The starting design is an antibody Fv set against a cyclophilin-like domain-containing protein from Actinomycetes, which it meets mostly through its heavy chain.

Target: MSATRVRLSTPDAEIVVRTADNPTSRDFVAKLPLTLTFEDFAGKEKISHLPERLTTGGSPGSVTRNGALIYYKPCSHLGFYYNADGGHDDDVITIGDIESGMRQLDHLEQGPVTVEVIE

Starting design: VH: EVQLVQSGAEVKKPGESLKISCKGSGYVLHYSFNGWVRQMPGKGLEWMGDILEHTKGKTYSEKFKVQVTISADKSISTAYLQWSSLKASDTAMYYCARIVYDDPGSALYAFTYWGQGTLVTVSS VL: DIVMTQTPLSLSVTPGQPASISCRSSQSLLTASGTDYLHWYLQKPGQSPQLLIYKSSNRFSGVPDRFSGSGSGTDFTLKISRVEAEDVGVYYCSQNLNGIYTFGQGTKVEIK

This is the structural model for those sequences.
């Protein structure tokens, strides 16, 4: 079965993420739809703080990469990396990877972002 | 308690290489950047660049982008600033500083913790 | 890069009198979320810099309440309601919008 896809949208942007298959990504999907706000972290990532923590047991760490949607366990935040250079971190769980809309990441800071499952 | 301890003062000649270090202690370093700030004698502060330790993602000031290399070794909580060929104009104090990103509602984005500085003197 | 301009560059103050330092950015530091990415630091003689004010108006832990920050967009002010001998040093504003950091030139504060 194909991976679940998630859309992040504003009036001016649409980003589609293909989700990973791990307990944390499934918990994230199960909590959708959400309205989130994003901010830039120091020219490295776009982050949002979730209303609830995600379950993390059984989910592996990852090699950090641009275009990944991740959950960062220590801060319980969701984020998109756009300036990472392959560091491995056991505390970074992949939720998915951008399928389309990568160049629209800066638009996520402009207002509330609707996050919902698609197909 | 977070502390940043830098390597000792250096006296070098033009053309020599140099790598200075900044070792952090405290468990919150997983959340932070290690940045480098230059202060030339009698001058103000200049941001040189930074690295996010867990991703190794770097940002450089355009002024310093080709002059230095920033790196980190997460396993020993240490960031580095490195020159391949020093110039006399590199004589300055070099501070490491930590940019803290922590729990929701407290994303400070300011240099909260500072090392003691490393004085680099480059002269013939 | 966003240019940060401080005025005055030097300030000589009678103890117990107020002081005010202005910082102007070449472009707005205000984000859509309503946050100004502007910070103030003090470097006392012979010491490393220390954070005073973050995000325009928030005092960092342990900073005396005689220090206050205000302003938004492109114009920011640091005020010291009553200057004390321990407040001498160089004050810097700094911005980090878009992950690129720049500092103002510094304002040297002395007691006369």
């Amino acid at each position: 079965m194909s991976a679940t896809r998630v859309r992040l949208s504003t009036p001016d942007a649409e980003i589609v993420v293909r989700t990973a298959d791990n307990p944390t990504s499934r918990d994230f999907v199960a909590k959708l739809p959400l309205t989130l706000t994003f901010e830039d972290f120091a020219g490295k990532e776009k982050i949002s703080h979730l209303p609830e923590r995600l379950t993390t047991g059984g989910s592996p760490g990852s090699v950090t990469r641009n275009g990944a949607l991740i959950y960062y366990k220590p801060c319980s935040h969701l984020g998109f990396y756009y300036n990472a250079d392959g560091g491995h971190d056991d505390d970074v769980i992949t939720i998915g990877d951008i399928e389309s809309g990568m160049r629209q990441l800066d638009h996520l800071e402009q207002g509330p972002v609707t996050v919902e499952v698609i197909e | 308690e977070v502390q940043l301890v830098q390597s000792g003062a250096e006296v070098k000649k033009p053309g020599e290489s140099l790598k200075i270090s900044c070792k952090g202690s405290g468990y919150v370093l997983h959340y932070s950047f290690n940045g480098w700030v230059r202060q030339m004698p009698g001058k103000g502060l200049e941001w040189m660049g930074d690295i996010l330790e867990h991703t190794k993602g770097k940002t450089y000031s355009e002024k310093f982008k080709v002059q230095v290399t920033i790196s980190a070794d997460k396993s020993i909580s240490t960031a580095y600033l490195q020159w391949s060929s020093l110039k006399a104009s590199d004589t300055a104090m070099y501070y490491c500083a930590r940019i803290v990103y922590d729990d929701p509602g407290s994303a400070l984005y300011a240099f909260t913790y500072w090392g003691q500085g490393t004085l680099v003197t480059v002269s013939s | 890069d966003i240019v940060m301009t401080q005025t005055p560059l030097s300030l000589s103050v009678t103890p117990g009198q107020p002081a005010s330092i202005s910082c102007r950015s070449s472009q707005s530091l205000l984000t859509a979320s309503g946050t100004d990415y502007l910070h103030w630091y003090l470097q006392k003689p012979g010491q490393s810099p220390q954070l005073l004010i973050y995000k325009s108006s928030n005092r960092f832990s342990g900073v005396p309440d005689r220090f206050s920050g205000s302003g938004s967009g492109t114009d920011f002010t640091l005020k010291i309601s009553r200057v004390e001998a321990e407040d001498v040093g160089v004050y810097y504003c700094s911005q980090n919008l878009n992950g690129i950091y720049t500092f103002g030139q510094g304002t040297k504060v002395e007691i006369k």

Structures are predicted, and every effect reported rests on a model's rating of the interface, not on measurement. H: and L: mark the binder's heavy and light chains, each numbered sequentially; residues without a prefix are the target's.

In CDR-H1, H:Y31 lies against Y72 and C75, and H:F33 against F41 and A42. CDR-H2 pairs H:D50 with K44 and H:K58 with D85, while H:H54 and H:T55 meet Y81. CDR-H3 brings H:Y101 and H:Y109 onto F41, and the light chain touches Q110 through L:A32.

The first mutant, H:F33W with H:L52F, is strongly disfavored by the calculation. Both original residues touch F41, with H:F33 also on A42 and H:L52 on K44. With both enlarged, the model cannot place the binder reliably. Crowding is plausible, though neither edit is tested alone.

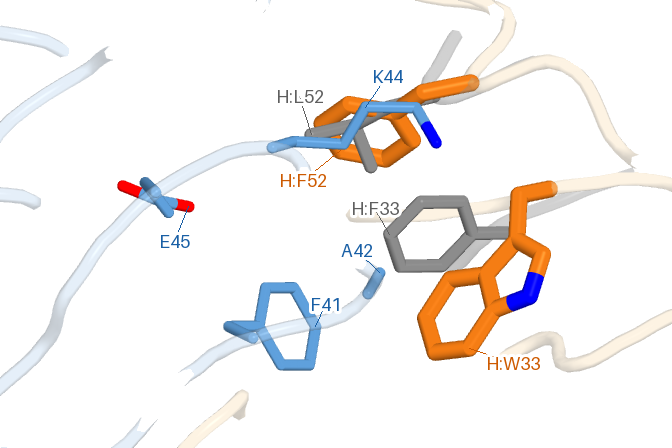
H:F33W and H:L52F near F41, A42 and K44, with old side chains gray, new ones orange and target residues blue. The close-ups each come from a single predicted structure, whose polar contacts are dashed; the text follows the consensus of the predictions, so the two can differ.

H:H54W is predicted to be highly deleterious. The histidine hydrogen-bonds to Y81 and rests against D89, whereas the mutant has no dependable pose. The larger indole may not fit this polar site.

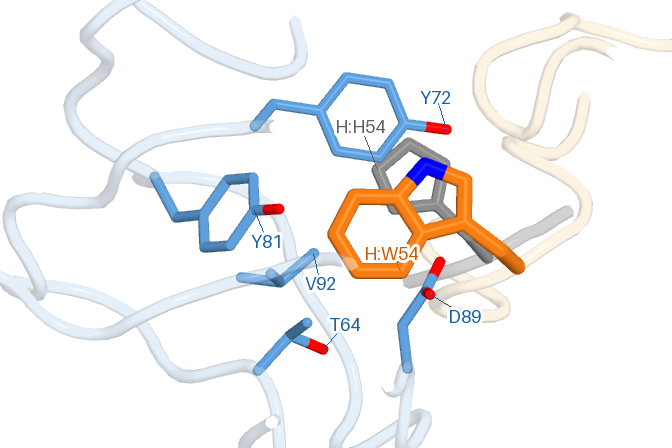
H:H54W laid onto the parent's pose, near Y72, Y81 and D89.

H:F33L is favored by the calculation and becomes the parent sequence. Leucine keeps the contacts with F41 and A42 and adds K44. The binder shifts: H:L29 reaches Y72 and C75, H:H54 trades D89 for a hydrogen bond to E45, and H:T55 leaves A84 and D85. A smaller hydrophobic side chain may let the loops settle more comfortably.

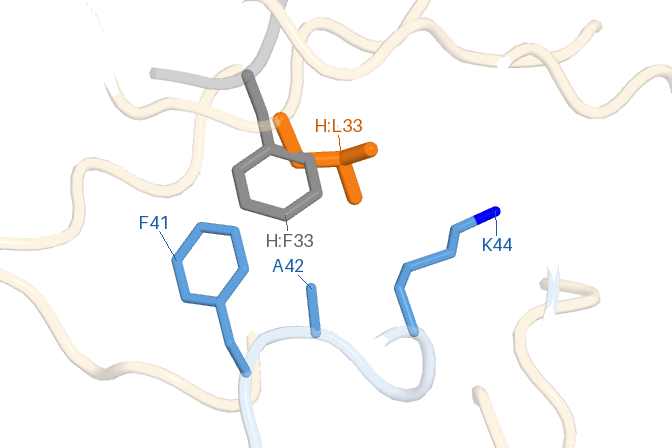
H:F33L beside F41, A42 and K44.

H:T55Y is expected to hurt badly. Threonine sits against T64 and Y81 and makes a backbone hydrogen bond with G87. Tyrosine keeps that packing and reaches V92 but loses the G87 bond, and the contacts of H:L29 with Y72 and H:Y101 with C75 also go. The ring may hold the backbones apart.

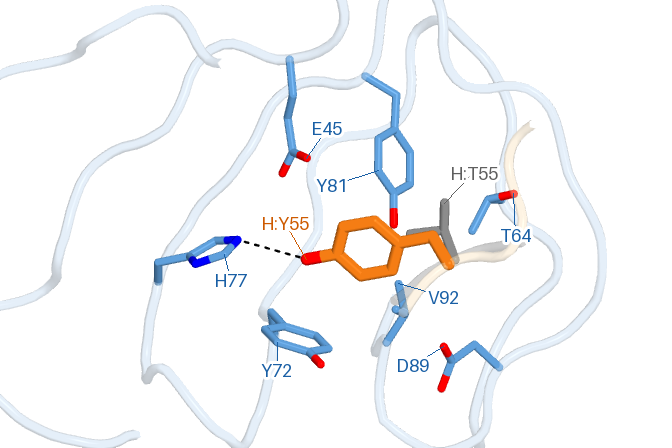
H:T55Y among T64, Y81 and V92.

With H:H54T, the Fv is much less likely to bind, by the model. In the parent sequence, histidine hydrogen-bonds to E45 and lies against Y72; the mutant's placement is uncertain. Threonine is polar but probably cannot span both partners.

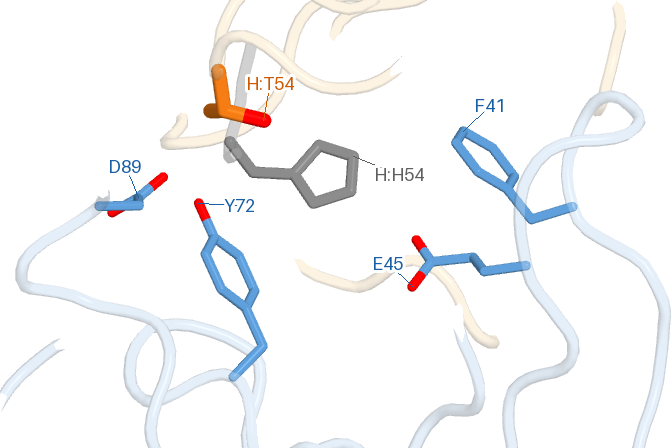
H:H54T near E45, Y72 and D89.

The calculation strongly disfavors L:N98T, in CDR-L3. The asparagine's link to N83 is a backbone hydrogen bond, which threonine could in principle keep, yet no reliable pose emerges. The contacts do not explain the size of this effect.

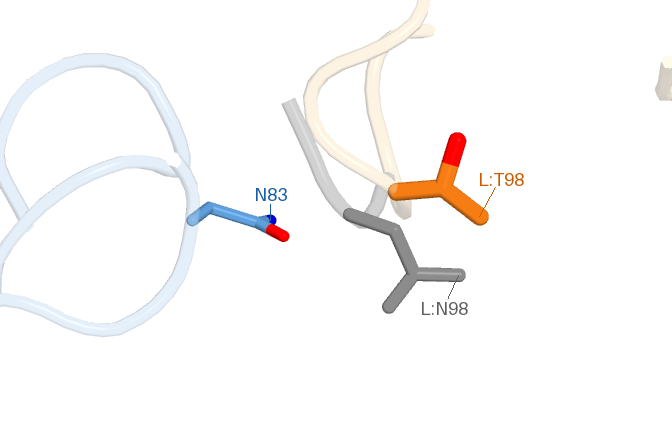
L:N98T overlaid on the parent's pose, beside N83.

H:L33D is predicted to be very deleterious. Leucine covers F41, A42 and K44, and with aspartate the model settles on no clear arrangement. Although K44 offers an opposite charge, burying a carboxylate beside F41 and A42 is probably too costly.

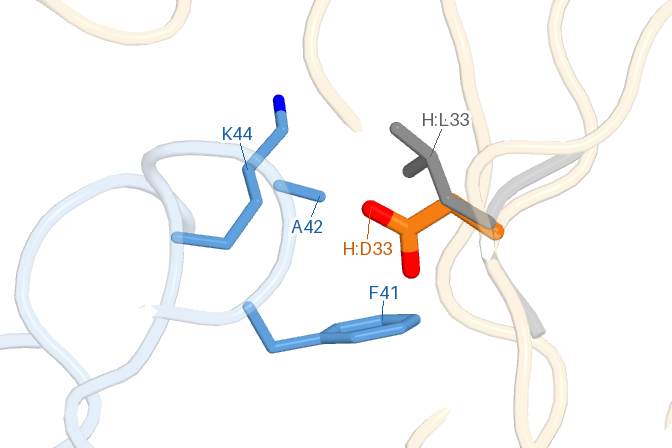
H:L33D set onto the parent's pose, with F41, A42 and K44.

Together, H:Y101D and L:G99N are expected to hurt severely. The tyrosine spans F41, I47, H49, C75 and H77 and hydrogen-bonds to H49, while the glycine's backbone bonds to K44. The mutant cannot be placed with confidence. Loss of aromatic packing or a new side chain in CDR-L3 could each be responsible.

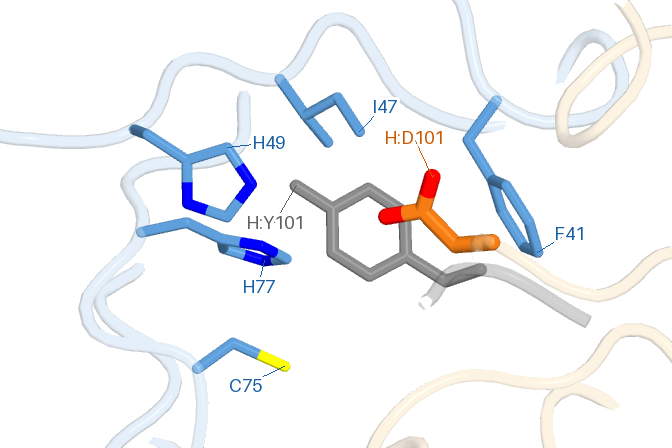
H:Y101D laid onto the parent's pose, among F41, I47, H49, C75 and H77.

H:H54N makes binding far less likely, by the model. The histidine's contacts with E45 and Y72 again give way to an uncertain pose. Asparagine can donate a hydrogen bond, so the size and shape of the imidazole seem to matter as well as its polarity.

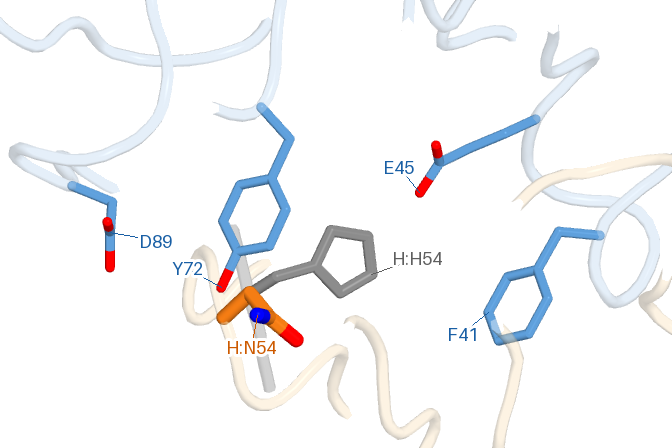
H:H54N overlaid on the parent's pose, near E45 and Y72.

H:K56W, in CDR-H2, is heavily disfavored by the calculation. A salt bridge with D89 is exchanged for packing against G87. The binder moves, gaining contacts from H:T55 to T64 and from H:Y109 to E39 and F41, while H:L29 leaves Y72 and C75 and H:Y31 loses its bond to H77. This acidic stretch appears to suit a positive charge better than a large ring.

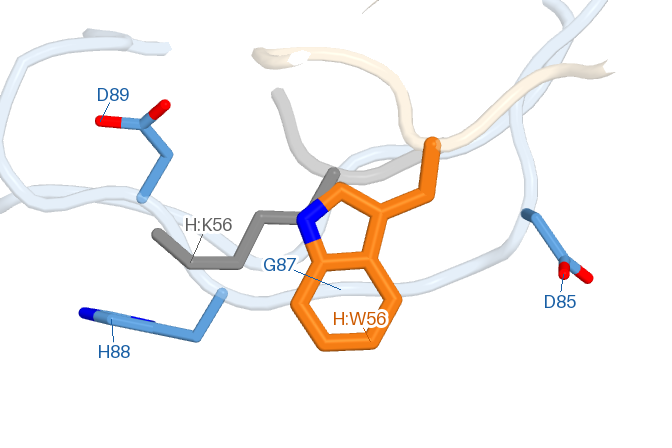
H:K56W beside D85, G87, H88 and D89.

Pairing H:V100T in CDR-H3 with L:T31Y in CDR-L1 is predicted to be strongly deleterious. H:V100 only grazes F41, and its replacement has no consistent partner. The light-chain edit swaps contact with D106 for a hydrogen bond to E109. Meanwhile H:L29 leaves Y72 and C75, and H:Y31 loses a bond to E45, so the cost may lie in CDR-H1, whichever edit causes it.

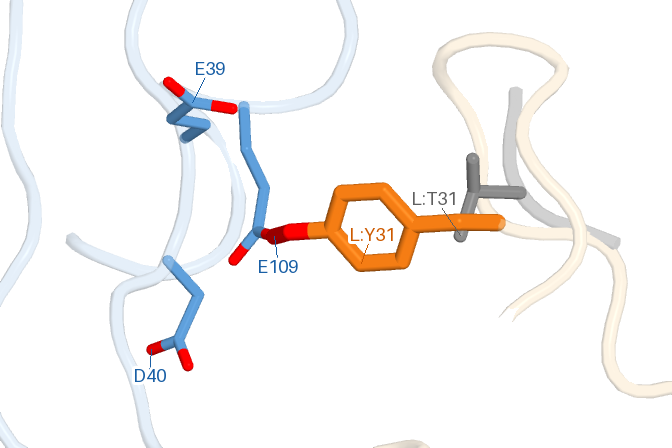
L:T31Y near E39, D40 and E109, with the old binder laid onto the new pose.

H:H54T with H:T55S is much less likely to bind, by the model. No trustworthy pose replaces the parent's, in which these residues reach E45, Y72, T64, Y81 and G87. H:H54T is strongly disfavored alone, and serine next door does not rescue it.

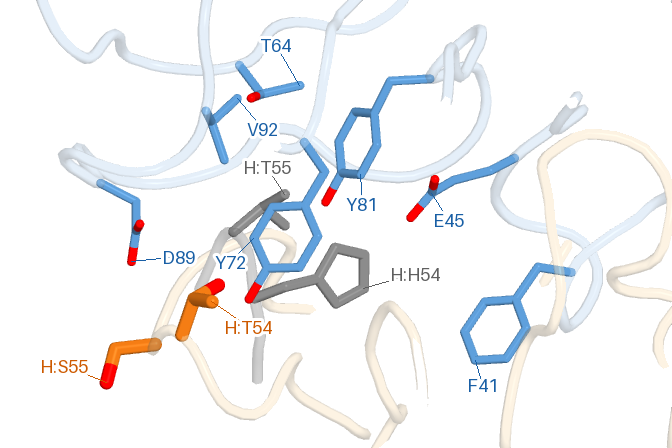
H:H54T and H:T55S set onto the parent's pose, near E45, T64, Y72 and Y81.

L:N96Q, in CDR-L3, is expected to help, and it joins H:F33L in the parent sequence. Asparagine brushes A42 and G43, and glutamine brushes only A42, so local contacts explain little. The benefit may come from a shift in pose that brings H:H30 onto P74 and returns H:T55 to A84 and the D85 backbone. H:L29 gives up Y72 and C75, and H:Y31 its bond to H77, which suggests those contacts are dispensable.

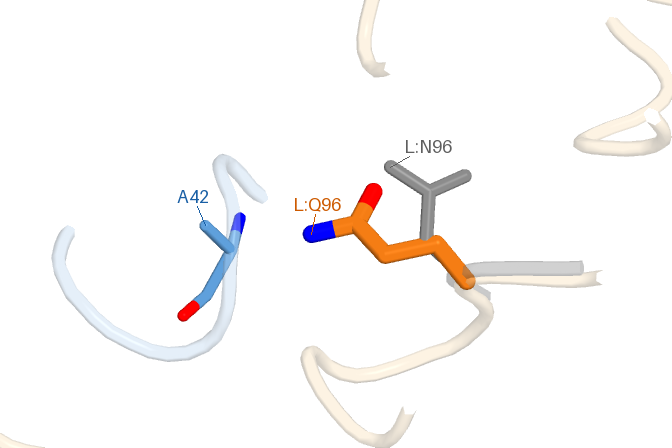
L:N96Q beside A42, with the old binder overlaid on the new pose.

The mutant carrying H:Y31N and L:S33T is sharply disfavored by the calculation. H:Y31 nestles among F41, Y72 and H77 and hydrogen-bonds to E45 and Y72, whereas L:S33 has no lasting contact. The new pose is unreliable. Losing the ring is the likelier cause, though the edits are not separated.

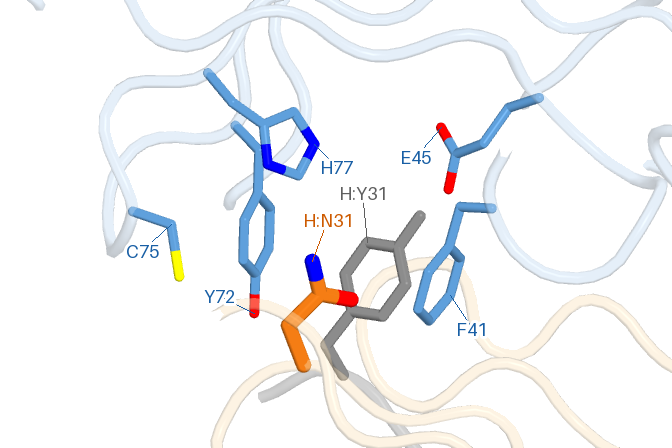
H:Y31N among F41, E45, Y72 and H77.

H:D103P with H:Y109N, both in CDR-H3, is predicted to be beneficial, and both enter the parent sequence. Where aspartate only skims C75, proline lies against H49 and C75. Asparagine gives up the tyrosine's contacts with E39, stays on F41 and hydrogen-bonds to the backbone of D40 and A42. Elsewhere H:Y31 gains contacts with E45 and Y81, H:H54 bonds to Y72, and H:L33 leaves A42. Proline may stiffen the loop while the short amide fits the exposed backbone, but their separate contributions are unknown.

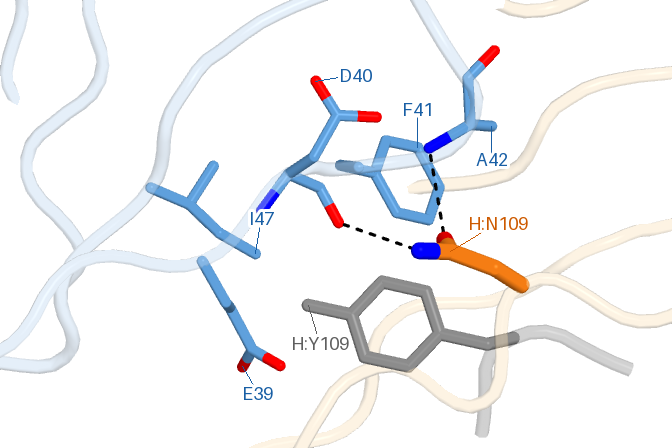
H:Y109N beside E39, D40, F41 and A42.

H:P104D is expected to hurt. Proline lightly touches H49, and aspartate finds no stable partner. L:K55 gains a salt bridge with E39, but H:Y31 loses its bond to Y81, and packing is lost between H:K74 and D89 and between H:I99 and A42. This proline may serve mainly to shape CDR-H3.

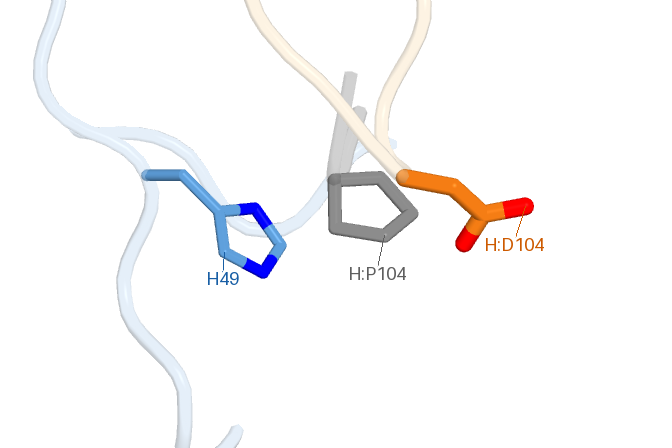
H:P104D near H49.

The calculation disfavors H:T55L. Threonine now touches T64, Y81 and A84, with backbone hydrogen bonds to D85, G86 and G87. Leucine keeps only Y81 and G87, and adds V92. Despite gains elsewhere, including a salt bridge from H:K74 to D91, H:K58 loses its bridge to D85 and H:Y31 its bond to Y81. As with tyrosine, extra bulk seems to disturb the backbone pairing.

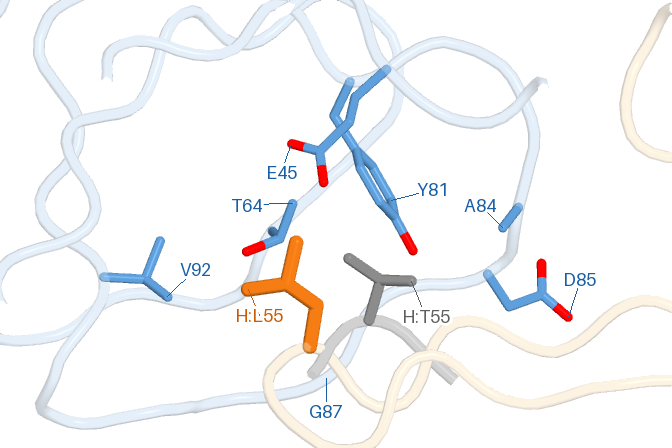
H:T55L among T64, Y81, A84, D85, G87 and V92.

The best design carries H:F33L, L:N96Q, H:D103P and H:Y109N. By the model, it is far more likely to bind than the starting design, and its interface is predicted with confidence.

Final design: VH: EVQLVQSGAEVKKPGESLKISCKGSGYVLHYSLNGWVRQMPGKGLEWMGDILEHTKGKTYSEKFKVQVTISADKSISTAYLQWSSLKASDTAMYYCARIVYDPPGSALNAFTYWGQGTLVTVSS VL: DIVMTQTPLSLSVTPGQPASISCRSSQSLLTASGTDYLHWYLQKPGQSPQLLIYKSSNRFSGVPDRFSGSGSGTDFTLKISRVEAEDVGVYYCSQQLNGIYTFGQGTKVEIK

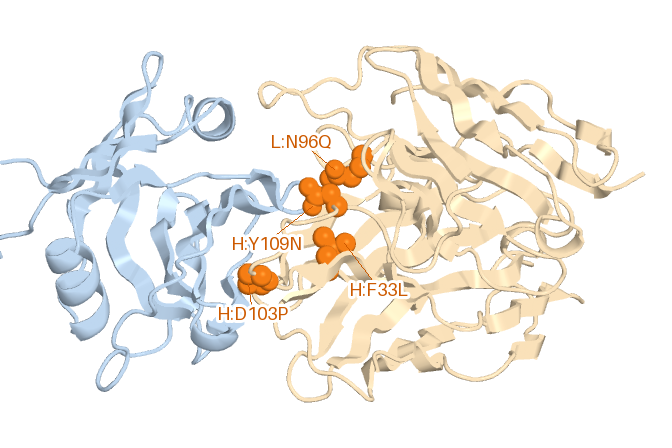
The final complex, with the target pale blue, the binder pale orange and side chains that differ from the start as orange spheres.

The predictions favor a binder whose heavy chain covers the surface around F41, Y72, C75 and H77. Tyrosines at H:31 and H:101 supply broad packing there, although each is replaced only alongside another edit. H:33 does best with a medium-sized hydrophobic residue, and H:54 with histidine rather than tryptophan, threonine or asparagine. A compact threonine at H:55 lies along the backbone from D85 to G87, amid complementary charges: H:D50 faces K44, and lysines at H:56, H:58 and H:74 face D85 and D89. In CDR-H3, the model prefers proline at H:103 together with asparagine at H:109, and proline retained at H:104; at the rim it prefers glutamine at L:96. What the predictions argue against is added bulk from H:54 to H:56, a carboxylate against the F41 patch, and edits that remove the tyrosine rings at H:31 and H:101.